# Mutating a minibinder against a *Paenibacillus* nucleoside-diphosphate sugar epimerase

A glutamate set among leucines and alanines marks the helical site studied here, placing a negative charge in an otherwise oily stretch of surface. The target was a *Paenibacillus* nucleoside-diphosphate sugar epimerase, or possibly one domain of it.

Target sequence: MHKQITTMMHHMATSQEEMVRILEAKRQVAVRMAQLVHDIPPQYPGFDGVEALTENAMNVTKNIAGYLSSLADLEEALADNLTFVLKEVQAPAGEE

The 94-residue minibinder met it through its second and third helices.

Starting design: GEEEIEEFIEQAKRAIREAKRELKEEDERGKKIAKLEIEFLKAVLAALKAQLKVYKAAEKLGNKEIMDVIDSMAKETVKIMEAIVKLLKLLRKS

All structures and effects were computational, with each outcome decided by a prediction rather than an experiment. Each mutant was made from, and compared with, the running best, initially the starting design. Mutated residues always belong to the binder.

## Q51L + T77V

Gln51 in helix 2 hydrogen-bonded to target Glu75, and Thr77 in helix 3 to target Gln16. Predicted binding was about the same with both made nonpolar, so the starting design stood. Leu51 still touched Glu75, Val77 met target Leu68, and the binder shifted. New contacts, including a hydrogen bond from binder Asn63 to target Gln16, may have offset the lost bonds.

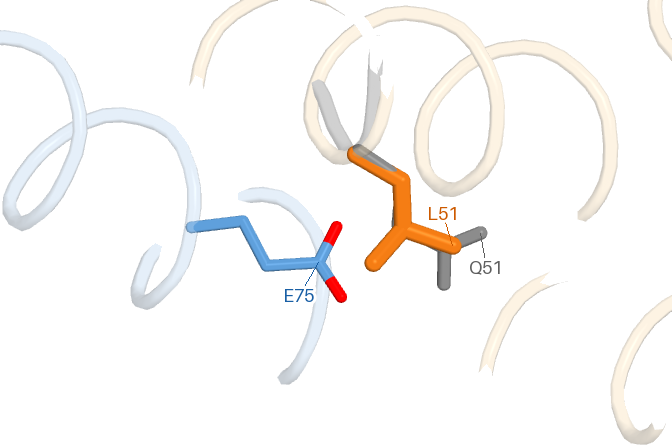
Q51L beside target Glu75, with the old binder overlaid on the new pose, the old side chain gray, the new one orange and target residues blue. Throughout, dashed lines are the polar contacts of just the one model drawn; the text goes by what most predictions agree on, which may be fewer bonds.

## I33R + I70T

Ile33 in helix 2 grazed target Met58, while Ile70 in helix 3 rested on target Met9. The mutations left predicted binding essentially unchanged and were dropped. Arg33 lay closer against Met58 and Thr70 nearly lost Met9, so a small gain may have balanced a small loss.

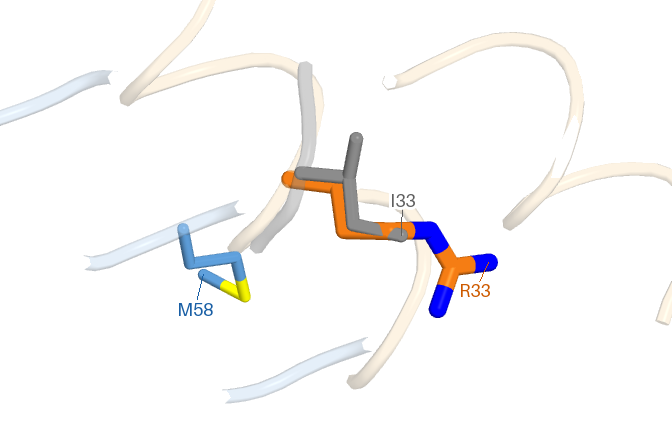
I33R beside target Met58.

## I66V + E76R

In helix 3, Ile66 touched target Met9 and Leu82, and Glu76 lay against target Gln16 and the like-charged Glu17. No appreciable change in binding was predicted, and neither mutation was kept. Arg76 formed a salt bridge with Glu17 and a hydrogen bond to the backbone of target Ala13, but Val66 lost Leu82, perhaps cancelling the benefit.

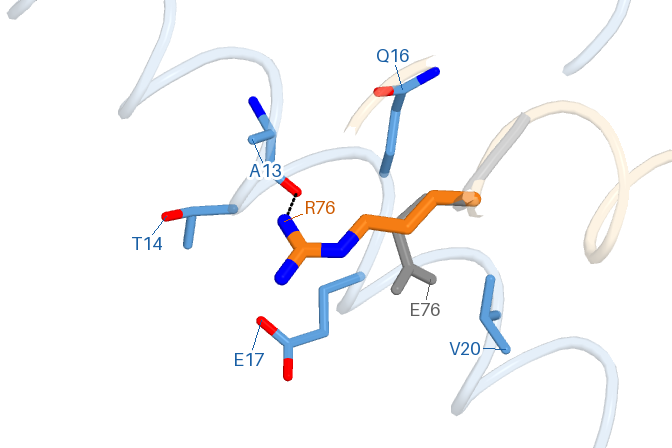
E76R with target Ala13, Gln16 and Glu17.

## R29K + F40A

In helix 2, Arg29 hydrogen-bonded to target Thr54, and Phe40 covered target Thr61, Ala65 and Leu68. Predicted binding held level, leaving the starting design in place. Lys29 had no consistent partner and Ala40 only skimmed the surface, suggesting that neither the hydrogen bond nor the aromatic ring was essential.

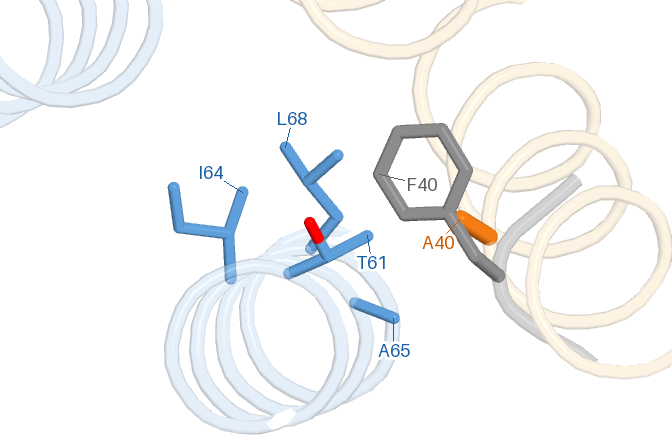
F40A with target Thr61, Ile64, Ala65 and Leu68.

## K86R + L91E

Late in helix 3, Lys86 brushed target Arg27, and Leu91 sat against target Leu53 and Thr54. This mutant was predicted to bind about as strongly and was set aside. Glu91 retained those neighbours and hydrogen-bonded to Thr54, whereas Arg86 pressed close to Arg27, where repulsion may have offset any gain.

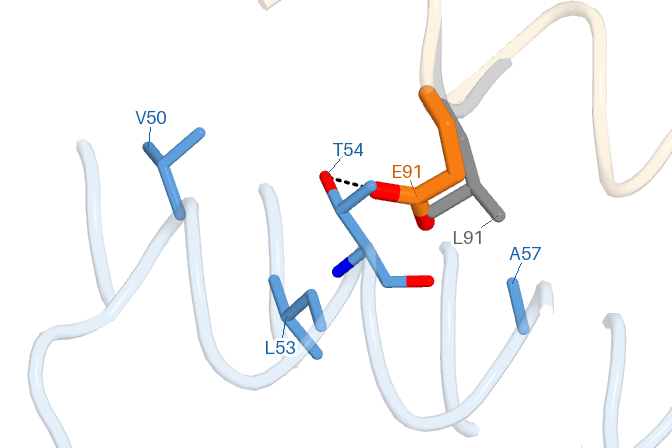
L91E with target Val50, Leu53, Thr54 and Ala57.

## I33L + F40M

Ile33 made only glancing contact with target Met58, while the Phe40 ring spanned target Thr61, Ala65 and Leu68. The pair was neutral for predicted binding and was not retained. Leu33 settled onto Met58, and Met40 kept Thr61 and Ala65 but lost Leu68. This patch appeared to accept several hydrophobic shapes.

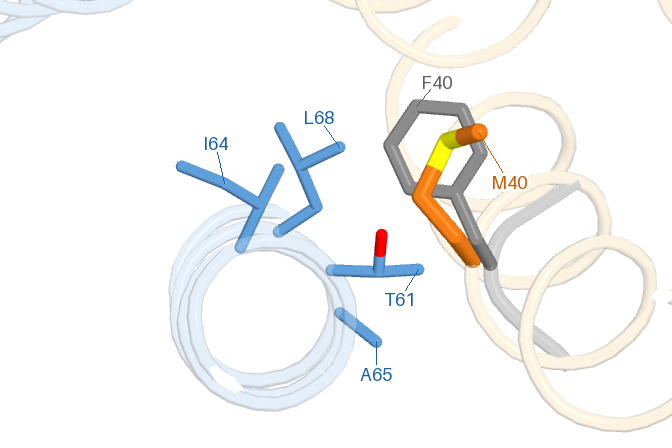
F40M with target Thr61, Ile64, Ala65 and Leu68.

## L36A + I70V

Leu36 in helix 2 nestled among target Met58, Thr61 and Lys62, and Ile70 touched target Met9. Shortening both made little difference to predicted binding, and the running best stayed. Ala36 gave up most of its contact, while Val70 still reached Met9. New packing by binder Ile33 and Phe40 may have compensated.

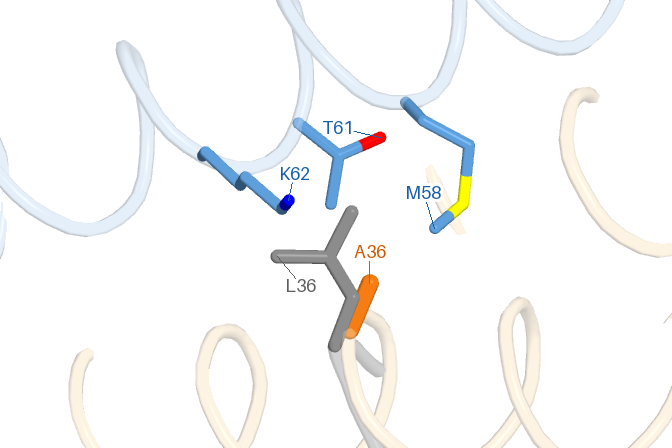
L36A with target Met58, Thr61 and Lys62.

## K79L + I80T

Midway along helix 3, Lys79 touched target Val20, and Ile80 lay against target Gln16, Met19, Val20 and Leu23. Predicted binding was stronger, and this mutant became the running best. Yet Leu79 had no stable target contact, and Thr80 kept only Leu23. The contacts did not explain the gain, and neither mutation could be credited alone.

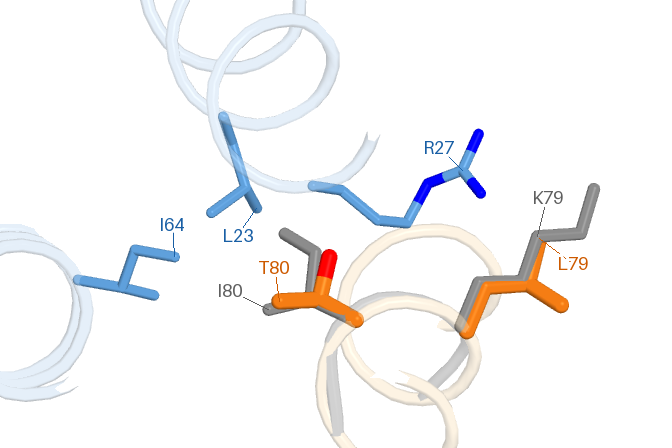
K79L + I80T with target Leu23, Arg27 and Ile64, the old binder overlaid on the new pose.

## A57Y + K60F

Near the end of helix 2, Ala57 faced target Leu82 and Lys60 leaned on target Leu86. The aromatic replacements were predicted to weaken binding greatly and were discarded. Both kept their partners, and Tyr57 added target Ala79, but the binder moved. One or both rings may have been too bulky for the previous fit between the helices.

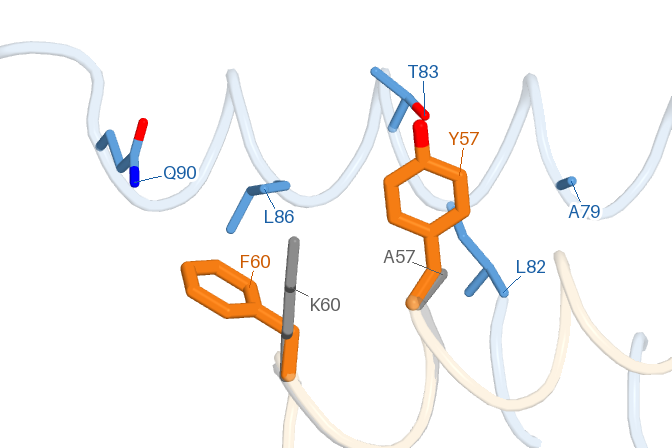
A57Y + K60F with target Ala79, Leu82 and Leu86, the old binder overlaid on the new pose.

## V44A + M73Q

Val44 in helix 2 grazed target Leu68, and Met73 in helix 3 rested on target Leu71. Together the mutations strengthened predicted binding, and they joined K79L + I80T in the running best. Ala44 still grazed Leu68, while Gln73 lightly touched target Leu23, Leu71 and Glu75. A polar side chain may have suited the vicinity of Glu75 better, though such faint contacts left the cause uncertain.

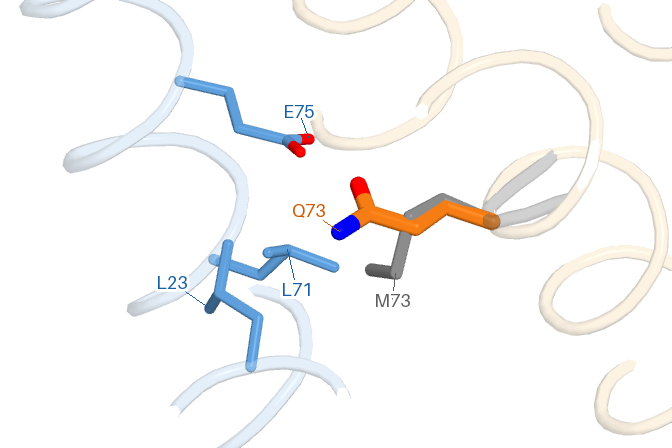
M73Q with target Leu23, Leu71 and Glu75, the old binder overlaid on the new pose.

## K32E + A44I

In helix 2, Lys32 lay along target Met58, and Ala44 just reached target Leu68. Predicted binding was weaker, so the mutant was dropped. Glu32 retained Met58, and Ile44 pressed on Leu68 while binder Ala43 lost its contact there. Added bulk may have disturbed the fit, although the charge reversal could also have contributed.

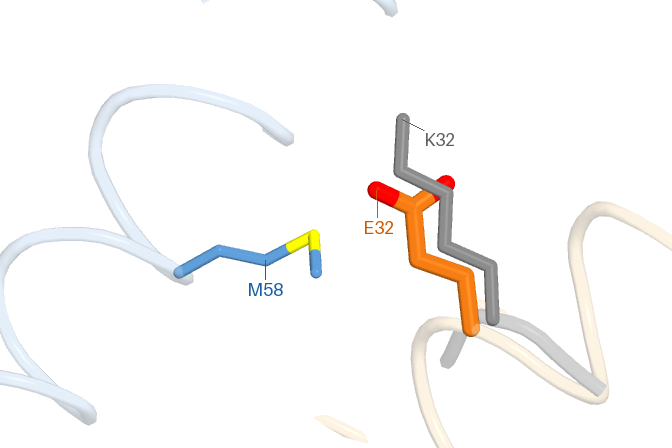
K32E beside target Met58.

## T80V + I84V

In helix 3, Thr80 now skimmed target Ile64, and Ile84 touched target Thr61. With valine at both positions, predicted binding was much the same, and the running best stood. Val80 met target Ala34 and Val84 kept Thr61. Valine resembles both original residues in its branching, which probably made it easy to accommodate.

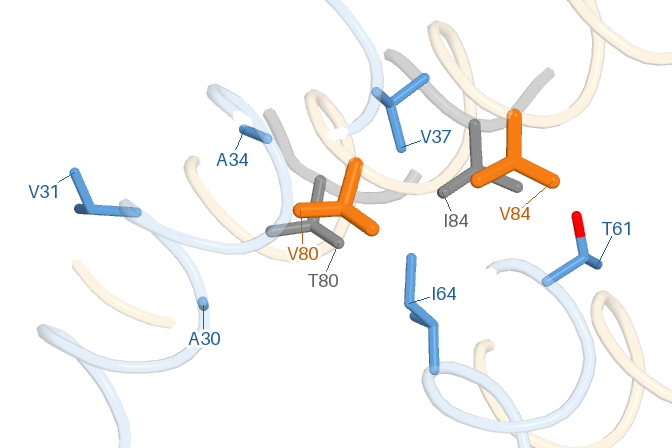
T80V + I84V with target Ala34, Thr61 and Ile64.

## K53R + L91V

Lys53 in helix 2 formed a salt bridge with target Glu76, and Leu91 contacted target Leu53 and Thr54. The mutations had no clear effect on predicted binding and were not kept. Arg53 paired with target Glu76 and Asp80, while Val91 retained only Thr54. Either positive residue seemed to suit this acidic patch.

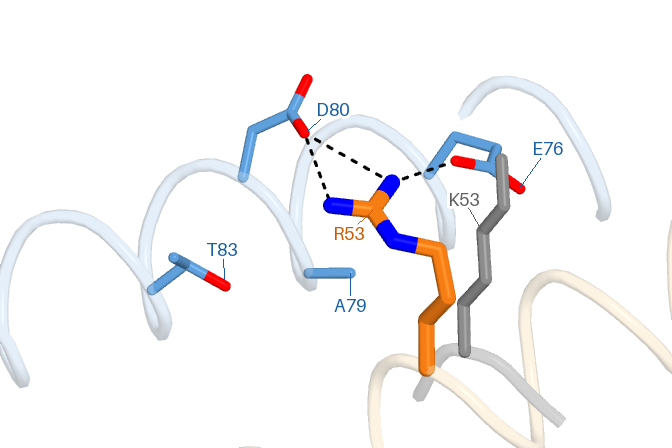
K53R with target Glu76, Ala79, Asp80 and Thr83.

## E76K + S94T

Binder Glu76 now lay at the fringe of target Arg27 and Val31, and the terminal Ser94 touched target Val50. This pair was predicted to weaken binding and was rejected. Lys76 met target Gln16 and Glu17 without a salt bridge, and Thr94 only brushed target Ala34 and Val50. Since arginine had been tolerated at position 76 in the starting design, any penalty for positive charge probably depended on the surroundings, and S94T may have shared responsibility.

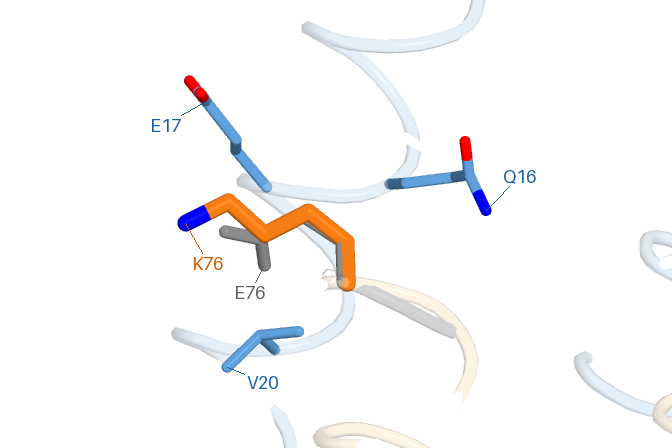
E76K with target Gln16, Glu17 and Val20, the old binder overlaid on the new pose.

## K53D + E65Y

Lys53 was paired with target Glu76, whereas Glu65, early in helix 3, had no steady partner. Weaker binding was predicted, and the running best remained. Asp53 lost the salt bridge and merely grazed target Ala79, while Tyr65 skimmed target Met19 and Leu23. Placing an acid by an acidic patch was the likelier cause, consistent with the tolerance of Arg53.

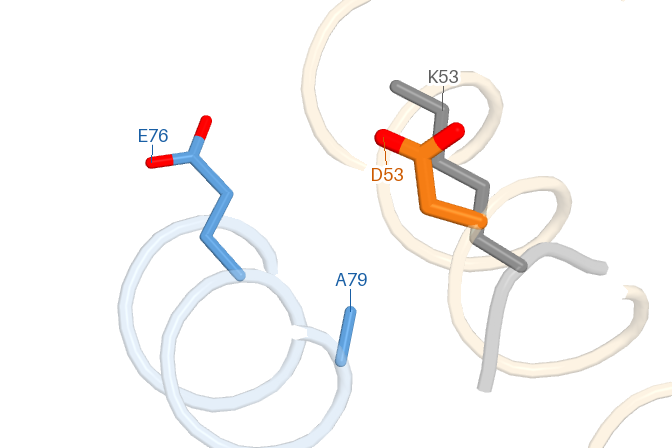
K53D with target Glu76 and Ala79.

## A44L + L87R

Ala44 lightly touched target Leu68, and Leu87 in helix 3 lay against target Val37 and Ala57. Predicted binding weakened, and both mutations were dropped. Leu44 bore on Leu68, while Arg87 reached target Val37, Ile40 and Leu53 and hydrogen-bonded to the backbone of target Pro41. A charge among hydrophobic residues may have been costly, as may bulk at position 44, echoing the mutant containing A44I.

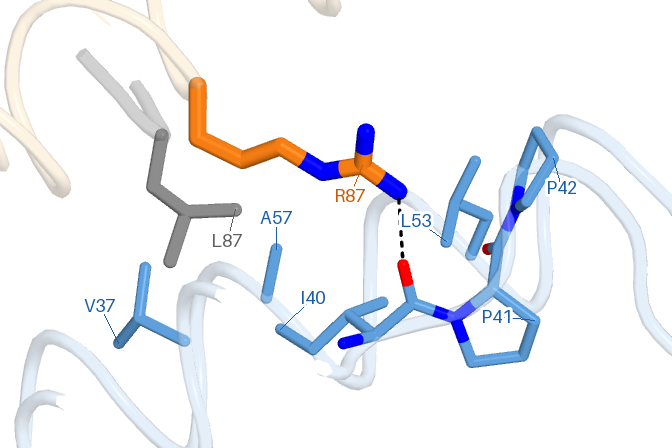
L87R with target Val37, Ile40, Pro41, Leu53 and Ala57.

## Q73R + L88N

In helix 3, Gln73 sat loosely near target Leu23, Leu71 and Glu75, and Leu88 grazed target Thr61. The mutations were predicted to strengthen binding and entered the running best. Arg73 formed a salt bridge with Glu75, hydrogen-bonded to the side chain and backbone of target Gln16, and lay along target Met19, Val20 and Leu71. Asn88 remained marginal. Arginine's long stem and charged tip plausibly matched this mixture of oily and acidic surface, although Q73R was never tested alone.

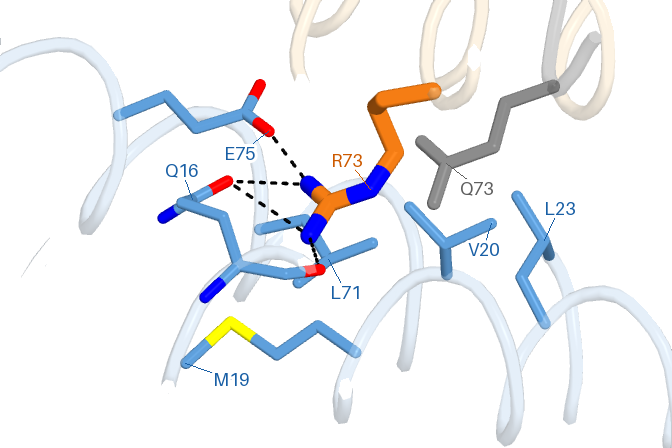
Q73R with target Gln16, Met19, Val20, Leu71 and Glu75.

## A50V + S94R

Ala50 in helix 2 fitted against target Ala72, Glu75 and Glu76, and Ser94 only just reached target Val50. Predicted binding scarcely moved, so the pair was not adopted. Arg94 hydrogen-bonded to the target backbone at Val37, Ile40 and Pro41. Binder Val50 lost Ala72, however, and binder Ala43 and Ala47 also lost contacts, so looser packing along helix 2 may have offset the new bonds.

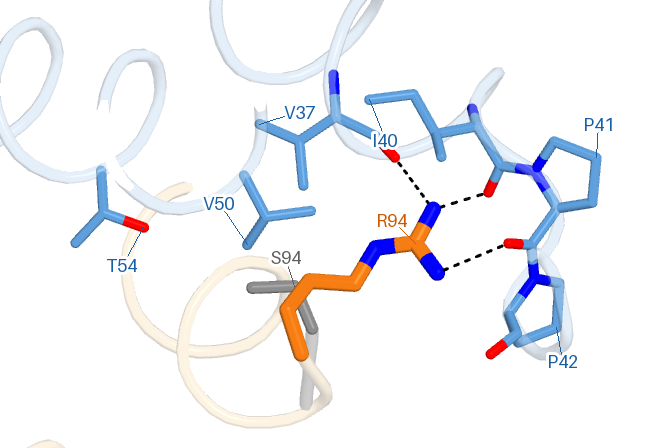
S94R with target Val37, Ile40, Pro41 and Val50.

## A43E + I66E

Ala43 in helix 2 sat against target Ala65, Leu68 and Ser69, and Ile66 against target Met9, Ala13 and Leu82. Binding was predicted to be comparable, and the running best was unchanged. Glu43 hydrogen-bonded to Ser69, while Glu66 kept Met9 and bonded to target Gln16. Polar contacts apparently made up for lost hydrophobic ones.

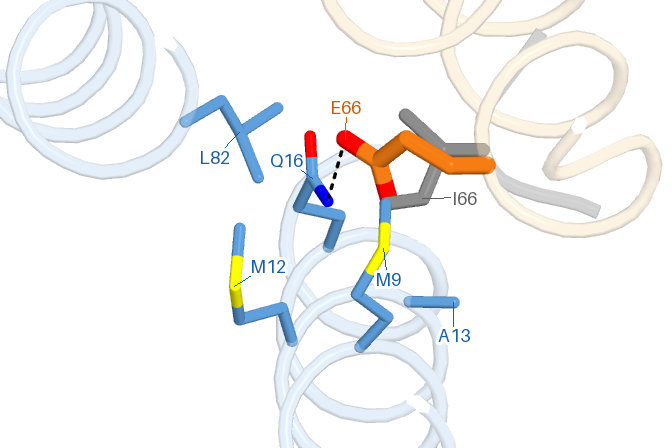
I66E with target Met9, Ala13, Gln16 and Leu82.

## The final design and what the target favors

The overall best carried V44A + M73R + K79L + I80T + L88N, with position 73 reached by way of glutamine. Its predicted binding was far stronger than that of the starting design, and its interface was modelled with confidence.

Final design: GEEEIEEFIEQAKRAIREAKRELKEEDERGKKIAKLEIEFLKAALAALKAQLKVYKAAEKLGNKEIMDVIDSRAKETVLTMEAIVKLNKLLRKS

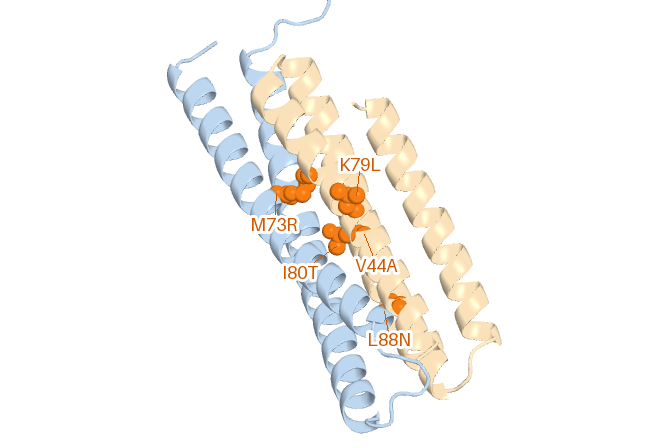
The final complex, with the target pale blue, the binder pale orange and side chains that differ from the start as orange spheres.

The predictions favored positive side chains facing the target's acidic pair: binder Arg73 reaching past hydrophobic residues to target Glu75, and lysine or arginine at binder position 53 for target Glu76. They also favored a close fit along helix 2, where binder alanines 44, 50 and 57 faced the target helix running from Leu68 to Leu82. Hydrophobic contacts flanked this centre, with binder Leu61 against target Leu82, Val85 and Leu86, and binder Leu87 against target Met33, Ala34 and Ala57. Leucine at binder position 79 did well alongside a compact threonine or valine at 80, while positions 29, 33, 36, 40, 66, 70 and 91 tolerated change.

Because mutations came in pairs, the features to avoid remain inferences. The predictions disfavored designs with aromatic rings at binder positions 57 and 60 together, leucine or isoleucine at 44, an acid at 53, or arginine in the hydrophobic setting of 87.